Sequence changes in a minibinder against a DUF192 domain-containing protein

The target is a DUF192 domain-containing protein from Bacteria.

Target sequence: MKRYLPAAAIMAAFLFTGACSQDDGSADGQTLPVETLSVVTDQGSFDFDVEIADDEAERARGLMYRPPLEDDKGMLFQFPDAAERAFWMQNTPSSLDIVYLDPQGCIISIAAYTTPNTETTYPSNGAAKGVLEVRAGRMGEIGAGPGDRVRHPFFDTQTPCS

Starting binder, 89 residues: MKEFFKRAKRVAGSEEMREILSDMEELAKENDLYESRHIDASDFAKGILFIIKEKAKGDKEKYFRLYRAAREFFGSPSEFDFIYPHLDQ

A model of the two together, with the target as the first chain:
């Protein structure tokens, strides 16, 4: 019997125990369904094709074992609630920009040029409901920063960022 | 999370805090969080508080001592300090 932090997390862990047992040291990353999102900055609107990680097993694995992303590719981590989070680059061989997003899809913070294959902690510095991962440096290239909007149906985009 | 806990234990200021961190590491393994790309700061803090309660076994003086050790550790500027606000609540 696993000791679990909160009751809700216990139920989630039971639902995902099979997925965790499938992480047997395979070098193959996961491939997830793709959707389009847009990042809107002072330079314009930039479209990305993002894989959607929307359950605990998918979010836990993320881009582990994956080769470098193309400029218009990424992963959107969709959480059931907004919370302060931290990510690291464990088993993640390609440097990423990690973009923390509030429930409205507004950028809270960006951890740019993360160090591959490390457990350096990259905290969100705010309550994140979504996390966008793209190729390292991509957010800088398009002028994205805190307060800019990411548009995708997951977020409530009717409220302005500020 | 192996290197995260190794770094935390290296800078812990007391054996009591290292024991708390070791128990938290085992709790993370038992709950399939150890190999994850991410953590929730509130859930991690709840894990720390759970461990302090288990170690104190109803001894209020021991509980307060362990709680203070955790607040001193996470309340010091470091890569771990994002946990601190969640220990107050």
């Amino acid at each position: 019997m696993k000791r679990y932090l909160p009751a809700a997390a216990i139920m989630a862990a039971f639902l995902f125990t099979g997925a965790c047992s499938q992480d047997d040291g395979s070098a193959d990353g996961q491939t997830l369904p793709v959707e389009t999102l847009s990042v809107v900055t002072d330079q314009g609107s930039f479209d990305f094709d993002v894989e959607i990680a929307d359950d605990e097993a998918e979010r836990a694995r993320g881009l582990m074992y994956r080769p470098p992303l193309e400029d218009d590719k990424g992963m959107l981590f969709q959480f059931p609630d907004a919370a302060e989070r931290a990510f690291w680059m464990q088993n993640t061989p390609s440097s990423l920009d990690i973009v923390y997003l509030d429930p409205q899809g507004c950028i809270i913070s960006i951890a740019a040029y993360t160090t591959p294959n490390t457990e350096t902690t990259y905290p969100s510095n705010g309550a994140a409901k979504g996390v966008l991962e793209v190729r390292a440096g991509r957010m800088g290239e398009i002028g994205a920063g805190p307060g800019d909007r990411v548009r995708h149906p997951f977020f409530d985009t009717q409220t302005p960022c500020s | 999370m192996k290197e995260f806990f190794k770094r935390a234990k290296r800078v812990a200021g007391s054996e009591e805090m290292r024991e708390i961190l070791s128990d938290m590491e085992e709790l993370a393994k038992e709950n399939d969080l150890y190999e994850s790309r991410h953590i929730d700061a509130s859930d991690f803090a709840k894990g720390i508080l759970f461990i302090i309660k288990e170690k104190a076994k109803g001894d209020k003086e021991k509980y307060f001592r362990l709680y203070r050790a955790a607040r001193e550790f996470f309340g010091s500027p470091s890569e771990f300090d994002f946990i601190y606000p969640h220990l107050d609540q």

Every structure and every outcome below was computed by a structure prediction model, and none has been tested by experiment.

1. The first mutant carried Met1Phe/Arg7Glu/Glu79Gln and was compared with the parent, meaning the best design so far, here the starting binder. Its predicted affinity was lower, so the parent stayed. Phe1, in the N-terminal loop, still packed on the target's Trp88 and kept its backbone hydrogen bonds to Gln90 and Glu119. Gln79, in a loop near the C-terminus, gained a backbone hydrogen bond to the target's Thr121. Arg7, in helix 1, had used its side chain to hydrogen-bond the backbone of the target's Glu119, and Glu7 made no lasting contact. A likely factor is the negative charge placed near Glu119, though the whole pose also shifted and the three changes were not separated.

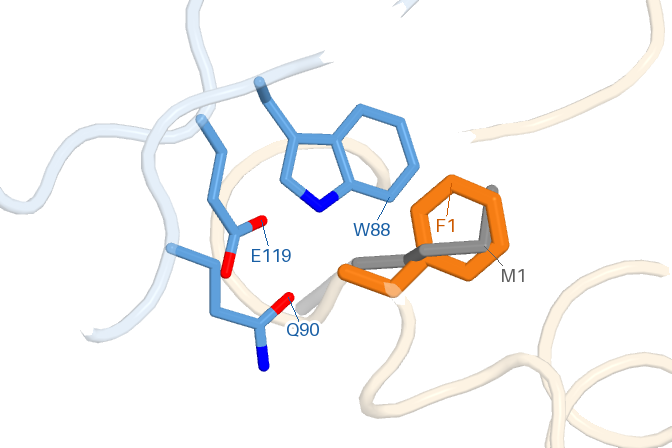
Met1Phe, with the old side chain in gray, the new one in orange and the target's Trp88, Gln90 and Glu119 in blue. Each close-up shows one of several predicted models, with close polar atoms joined by dashes; some don't hold up in repeat predictions, and the text doesn't count them.

2. The next mutant had one change, Glu35Asn, in the loop between helix 2 and strand 1. The modelled interaction was about as strong as before, and the parent was kept. Glu35 had made only slight contact with the target's Ala60, Met64, Gln90 and Asn91. Asn35 hydrogen-bonded the target's Asp23 and Gln90. The contacts do not explain why these extra bonds brought no predicted gain.

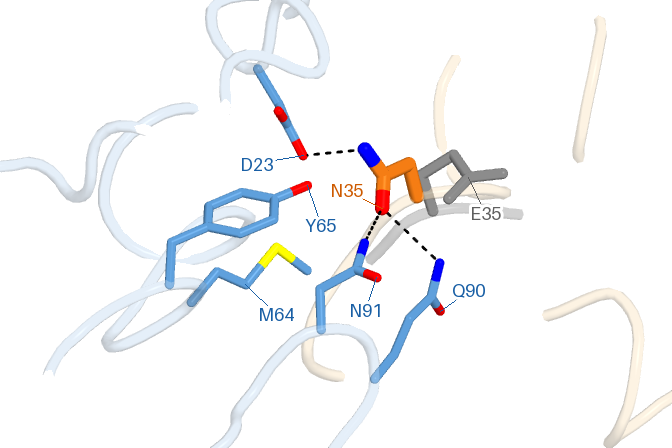
Glu35Asn, shown with the target's Asp23, Met64, Tyr65, Gln90 and Asn91.

3. His38Tyr changed a single residue in strand 1. The predicted effect was positive, and the mutant became the new parent, carrying Tyr38 forward. His38 had packed on the target's Arg59, Phe79 and Phe87. Tyr38 kept all three contacts and added a hydrogen bond to Arg59. The larger aromatic ring, with its polar hydroxyl, probably suited this mixed patch of two phenylalanines and an arginine better.

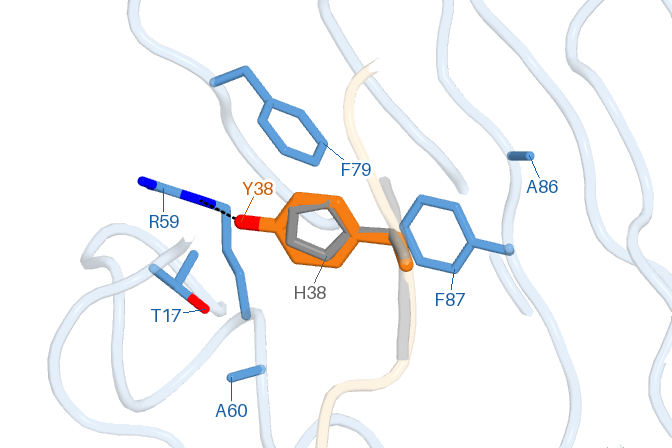
His38Tyr, shown with the target's Thr17, Arg59, Ala60, Phe79, Ala86 and Phe87.

4. Asp23Glu, in helix 2, was also tried alone. It weakened the modelled interaction, and the parent retained Asp23. The binder's Asp23 had formed a salt bridge with the target's Arg3 and packed against it; Glu23 held no steady contact. Since the charge was unchanged, the longer side chain was probably what fitted poorly.

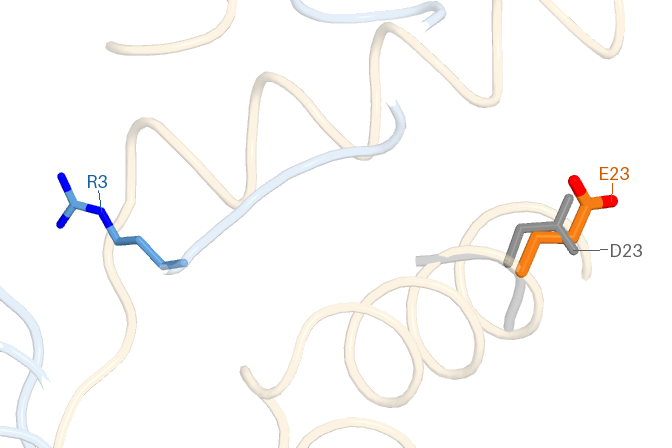
Asp23Glu, shown with the target's Arg3.

5. This mutant combined Phe4Glu/Leu27Phe/Ser36Thr. Predicted affinity was much lower, and none of the changes was kept. In the parent, Phe4 in helix 1 packed on the target's Trp88 and Thr121, Leu27 in helix 2 packed on Leu5, and Ser36 in the loop before strand 1 packed on Ala60, with backbone hydrogen bonds to Trp88 and Gln90. The mutant gave no reliable pose, so its own contacts cannot be read. Exchanging the greasy Phe4 for a charged residue beside Trp88 may have contributed, but the changes were not tested apart.

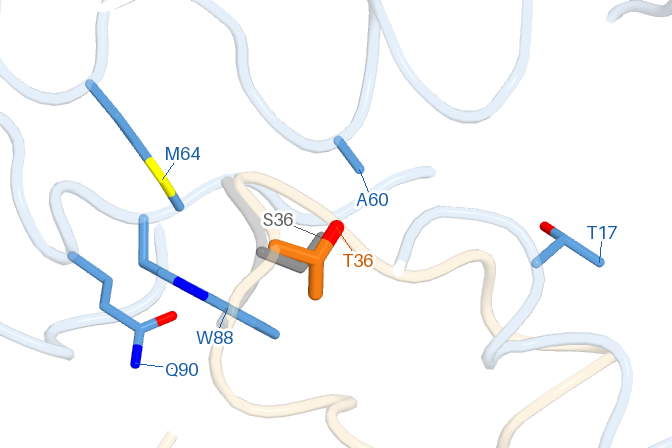
Ser36Thr, shown with the target's Thr17, Ala60, Met64, Trp88 and Gln90.

6. Leu27Tyr/Leu33Val/Phe82Asn came next. The predicted effect was negative, and the parent stood. Tyr27 lost the packing that Leu27 had made on the target's Leu5, while Val33, in the loop after helix 2, still packed on Phe16. In helix 5, Phe82 had packed on the target's Ala86, Thr121 and Pro123; Asn82 kept only a faint contact with Glu84. Replacing a large hydrophobic side chain with a small polar one probably cost packing there, but the pose moved as well, and the share of each change is unknown.

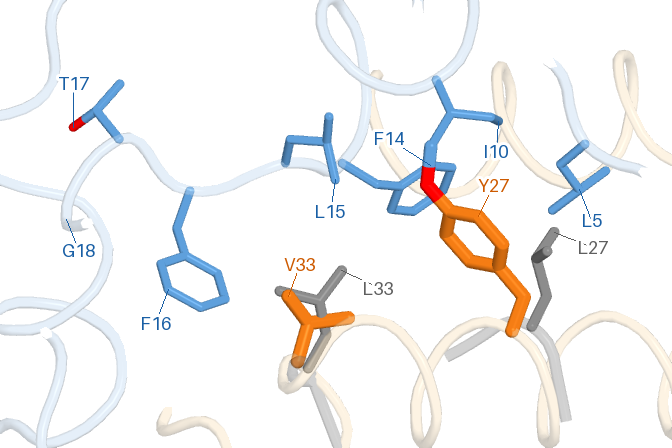
Leu33Val and Leu27Tyr, shown with the target's Leu5, Ile10, Phe14, Leu15, Phe16, Thr17 and Gly18.

7. The mutant Glu3Gly/Leu27Ile/Arg37Ala had a far weaker modelled interaction than the parent, which was retained. Glu3, in helix 1, had packed on the target's Glu119 and hydrogen-bonded it through its backbone, and Leu27 had packed on Leu5. Arg37, at the end of the loop before strand 1, had done much more: it formed a salt bridge with the target's Glu133, hydrogen-bonded Thr92 and the backbone of Trp88, and packed on Ala60, Met64 and Phe87. No dependable pose emerged for the mutant. Alanine cannot supply arginine's charge, a plausible part of the loss.

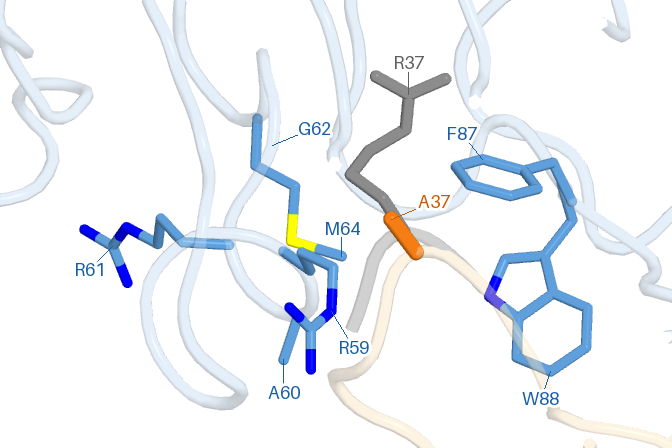
Arg37Ala, shown with the target's Arg59, Ala60, Arg61, Gly62, Met64, Phe87 and Trp88.

8. Arg37Asn tested that position by itself. Predicted affinity again fell a long way, and Arg37 remained in the parent. Asn37 preserved the backbone pairing with the target's Ala60 and Trp88 and the packing on Ala60 and Phe87, and its side chain hydrogen-bonded the backbone of Arg59. It lost the salt bridge with Glu133, the hydrogen bonds to Thr92 and the Trp88 backbone, and the packing on Met64. The short, neutral side chain probably could not replace the long, positive one.

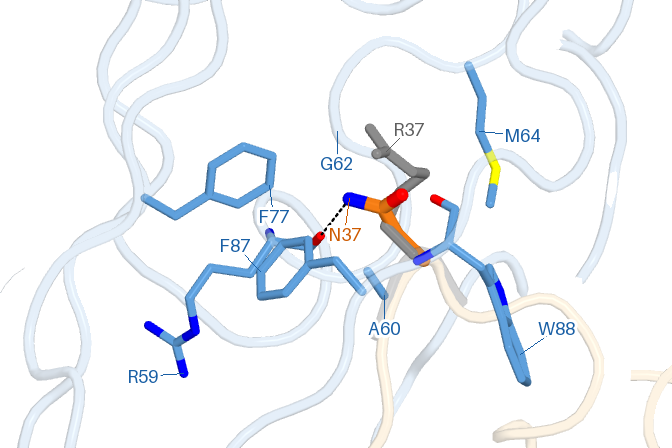
Arg37Asn, shown with the target's Arg59, Ala60, Gly62, Met64, Phe77, Phe87 and Trp88.

9. Leu33Val/Arg37Tyr/Ile39Val was predicted to bind far more weakly than the parent, and was dropped. Tyr37 packed on more target residues than Arg37 had, and hydrogen-bonded Glu133, but it carried no charge to form the salt bridge. Val33 made only light contact with the target's Phe14, where Leu33 had packed on Phe16. Val39, in strand 1, kept its backbone pairing with Ala86 but no longer packed on Trp88. Loss of the positive charge at position 37 is a reasonable suspect, though not an isolated one.

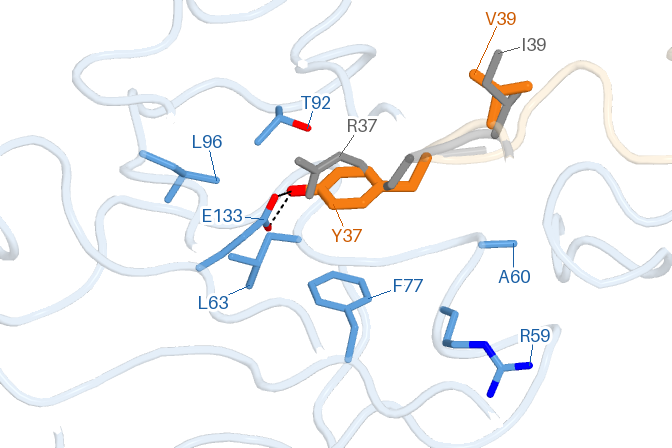
Arg37Tyr and Ile39Val, shown with the target's Arg59, Ala60, Leu63, Phe77, Thr92, Leu96 and Glu133.

10. Glu35Asn returned, now on the Tyr38 parent, in the mutant Glu35Asn/Asp40Thr/Phe50Leu. The modelled interaction got stronger, and all three changes passed into the new parent. Asn35 hydrogen-bonded the target's Gln90. In strand 1, Asp40 had formed a salt bridge with the target's Arg85, which Thr40 replaced with a hydrogen bond. Leu50, in helix 3, packed on Pro6 as Phe50 had. These contacts do not clearly explain the gain, nor do they show which change produced it.

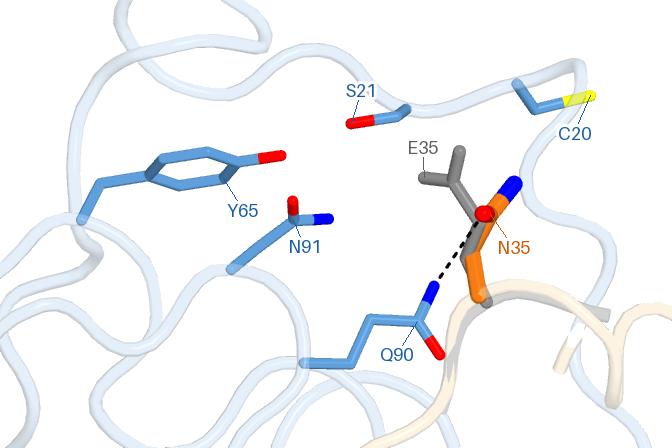
Glu35Asn, shown with the target's Cys20, Ser21, Tyr65, Gln90 and Asn91.

11. With Phe4Tyr/Ala41Leu/Glu79Asp, predicted affinity was lower than the parent's, so the parent was unchanged. Tyr4 kept its contacts with the target's Glu119 and Thr121 but lost the packing on Trp88. Leu41, at the start of helix 3, kept its backbone pairing with Glu84 and spread its packing onto Arg85 and Ala86. Asp79 lost the backbone hydrogen bond to Thr121. The added packing at position 41 evidently did not make up for whatever the set as a whole cost.

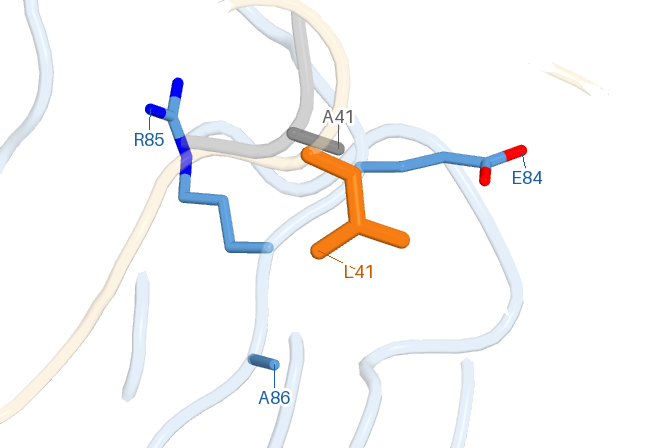
Ala41Leu, shown with the target's Glu84, Arg85 and Ala86.

12. Asp32Gly/Tyr34Met/Ser36Arg placed three changes in the loop between helix 2 and strand 1. The predicted effect was positive, and all three were carried into the new parent. Asp32 had made slight contact with the target's Phe16, and Gly32 made equally slight contact with Gln22 and Asp23. Met34 kept the backbone hydrogen bond to Gln90. Arg36 still packed on the target's Ala60 and gained a salt bridge with Glu56. That pairing of opposite charges probably helped, although the other two changes came with it.

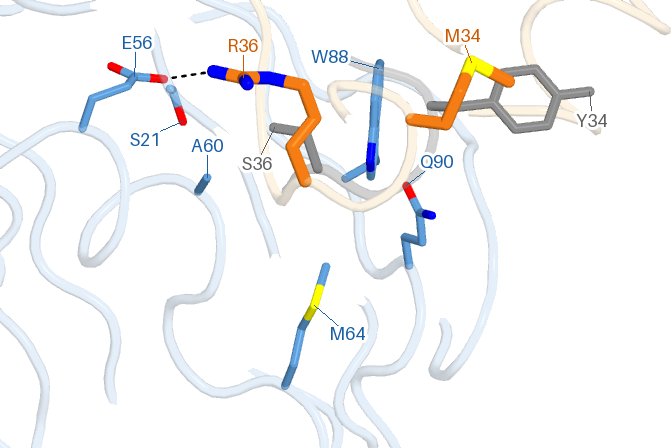
Ser36Arg and Tyr34Met, shown with the target's Ser21, Glu56, Ala60, Met64, Trp88 and Gln90.

13. Asn31Trp/Glu54Gln/His86Glu gave a weaker modelled interaction, and the parent kept its place. Asn31, in helix 2, had packed on the target's Ile10 and made a backbone hydrogen bond to Gln22; Trp31 packed on Tyr4 and Ala7 instead. Gln54, in helix 3, lost the packing on Leu5. His86, in helix 5, had hydrogen-bonded the target's Glu84, and Glu86 did not. Like charges at that last contact may have been part of the problem.

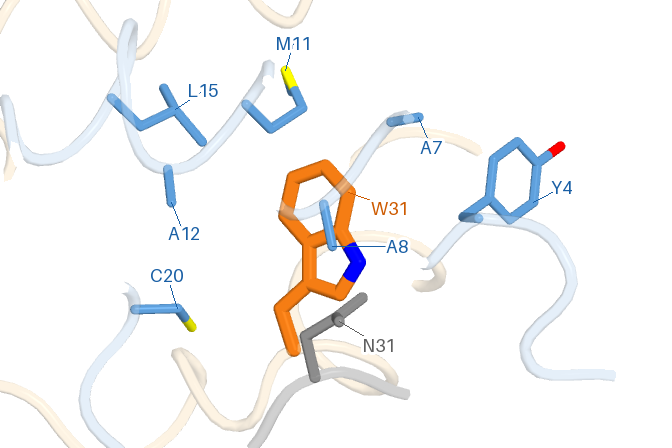
Asn31Trp, shown with the target's Tyr4, Ala7, Ala8, Met11, Ala12, Leu15 and Cys20.

14. In Glu3Asp/Arg37Met/Ala41Gln, predicted affinity dropped sharply, and the parent was kept. Its Glu3 contacted the target's Glu119, its Ala41 paired with Glu84, and its Arg37 still held the salt bridge with Glu133. The mutant had no trustworthy pose to compare. Met37 is long but uncharged, so it could not have formed that salt bridge, which may account for some of the loss.

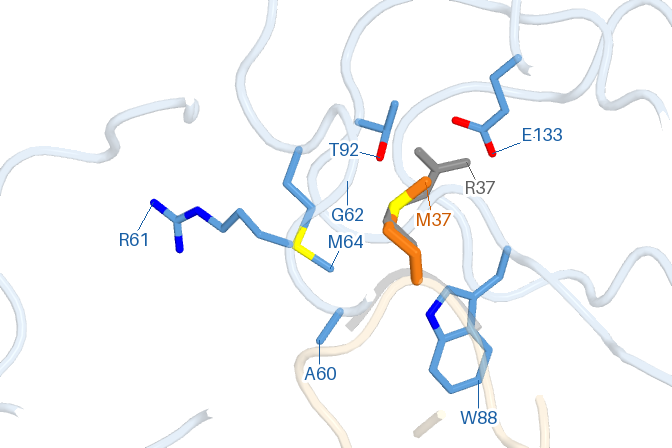
Arg37Met, shown with the target's Ala60, Arg61, Gly62, Met64, Trp88, Thr92 and Glu133.

15. Met1Lys/Asn31Ser/Arg36Ile was also predicted to be much weaker than the parent, and was not adopted. Met1 had packed on the target's Trp88, Asn31 on Ile10 and Arg36 on Ala60, with Arg36 also bridging to Glu56. Once more no pose could be relied on. Ile36 has no charge to offer Glu56, a probable contributor among three untested parts.

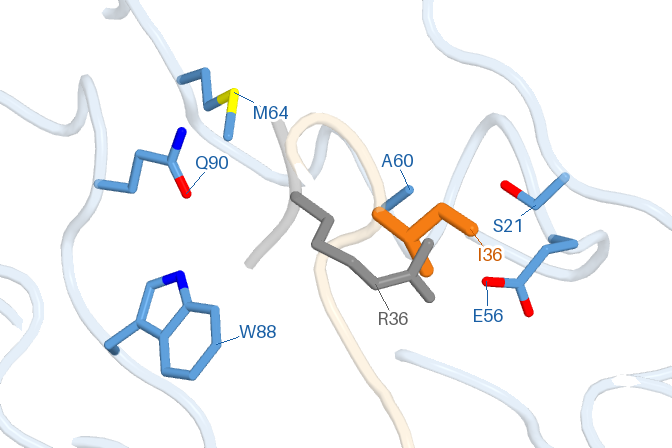
Arg36Ile, laid onto the earlier design's pose, shown with the target's Ser21, Glu56, Ala60, Met64, Trp88 and Gln90.

16. The mutant Gly32Asp/Tyr38Asn/Glu54Asp had a far weaker modelled interaction, leaving the parent in place. Tyr38 had hydrogen-bonded the target's Glu56 and packed on Arg59, Phe79 and Phe87. Asn38 still packed on the two phenylalanines and hydrogen-bonded the backbone of Arg59, but lost the rest. Asp54 continued to pack on Leu5, and Asp32 made no steady contact. Loss of the aromatic ring at position 38 probably mattered, though it was not tested alone here.

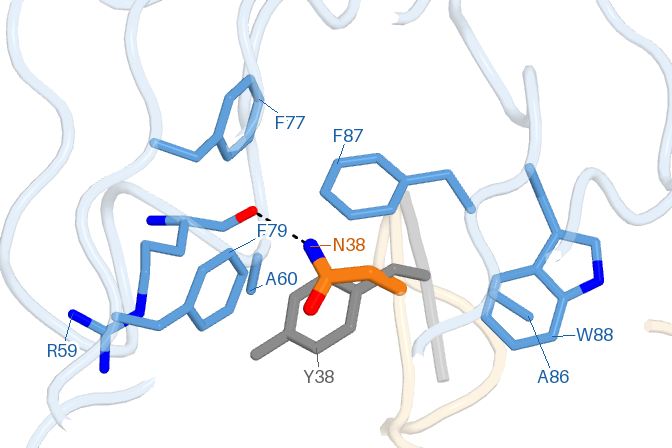
Tyr38Asn, shown with the target's Arg59, Ala60, Phe77, Phe79, Ala86, Phe87 and Trp88.

17. Arg36Ser/Ile39Met/Asp43Glu had lower predicted affinity than the parent, which again stood. Ser36 still packed on the target's Ala60 but lost the salt bridge with Glu56. Met39 kept both the backbone pairing with Ala86 and the packing on Trp88. Glu43, in helix 3, lost the contact that Asp43 had made with Phe16. The missing charge pair at position 36 is a likely reason, with some doubt because position 43 changed too.

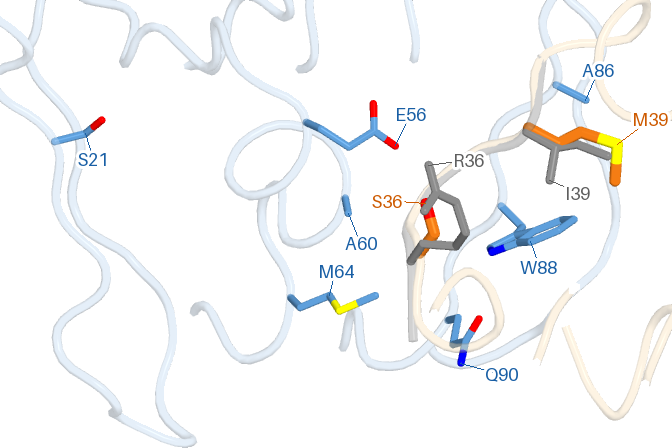
Arg36Ser and Ile39Met, shown with the target's Ser21, Glu56, Ala60, Met64, Ala86, Trp88 and Gln90.

The best design overall was therefore the parent formed in paragraph 12. It differs from the starting binder by Asp32Gly, Tyr34Met, Glu35Asn, Ser36Arg, His38Tyr, Asp40Thr and Phe50Leu, and its predicted affinity is far higher.

Final design: MKEFFKRAKRVAGSEEMREILSDMEELAKENGLMNRRYITASDFAKGILLIIKEKAKGDKEKYFRLYRAAREFFGSPSEFDFIYPHLDQ

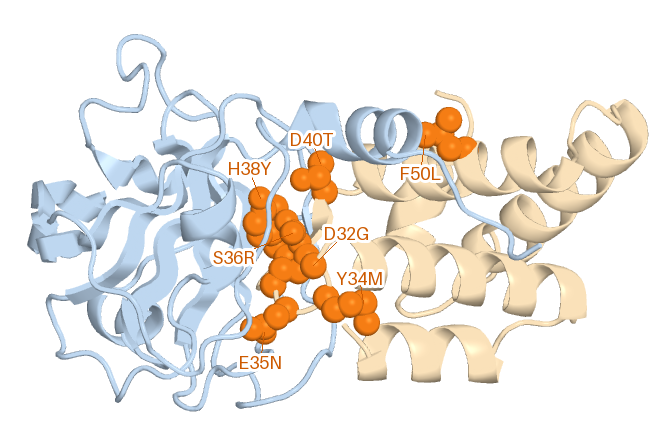
The whole final complex, with the target in pale blue, the binder in pale orange and the side chains that differ from the start as orange spheres.

What does this target want from a binder? The predictions favor, above all, arginine at position 37, where it meets the target's Glu133, Thr92 and Trp88. Asparagine alone was much worse there, and alanine, tyrosine and methionine all appeared in mutants that fared as badly. Position 38 favors a tyrosine against the target's Arg59, Phe79 and Phe87. Position 36 appears to favor arginine, facing Glu56, though it was only ever changed in company.

Around these, the predictions favor keeping hydrophobic side chains at Phe4, Leu27 and Phe82, and Asp rather than Glu at position 23, even though the final model no longer shows a clear contact for Asp23. The evidence for the three hydrophobic positions comes only from combined changes. Asn35, Thr40 and Leu50 are best treated as a set, since Asn35 alone made no difference in the starting binder.

The main things to avoid are losing the positive charge at position 37 and, more tentatively, placing acidic side chains at positions 7 and 86, close to the target's Glu119 and Glu84. Extra contacts are no guarantee either: Tyr37 and Leu41 both packed more widely, yet their mutants were predicted to bind less well.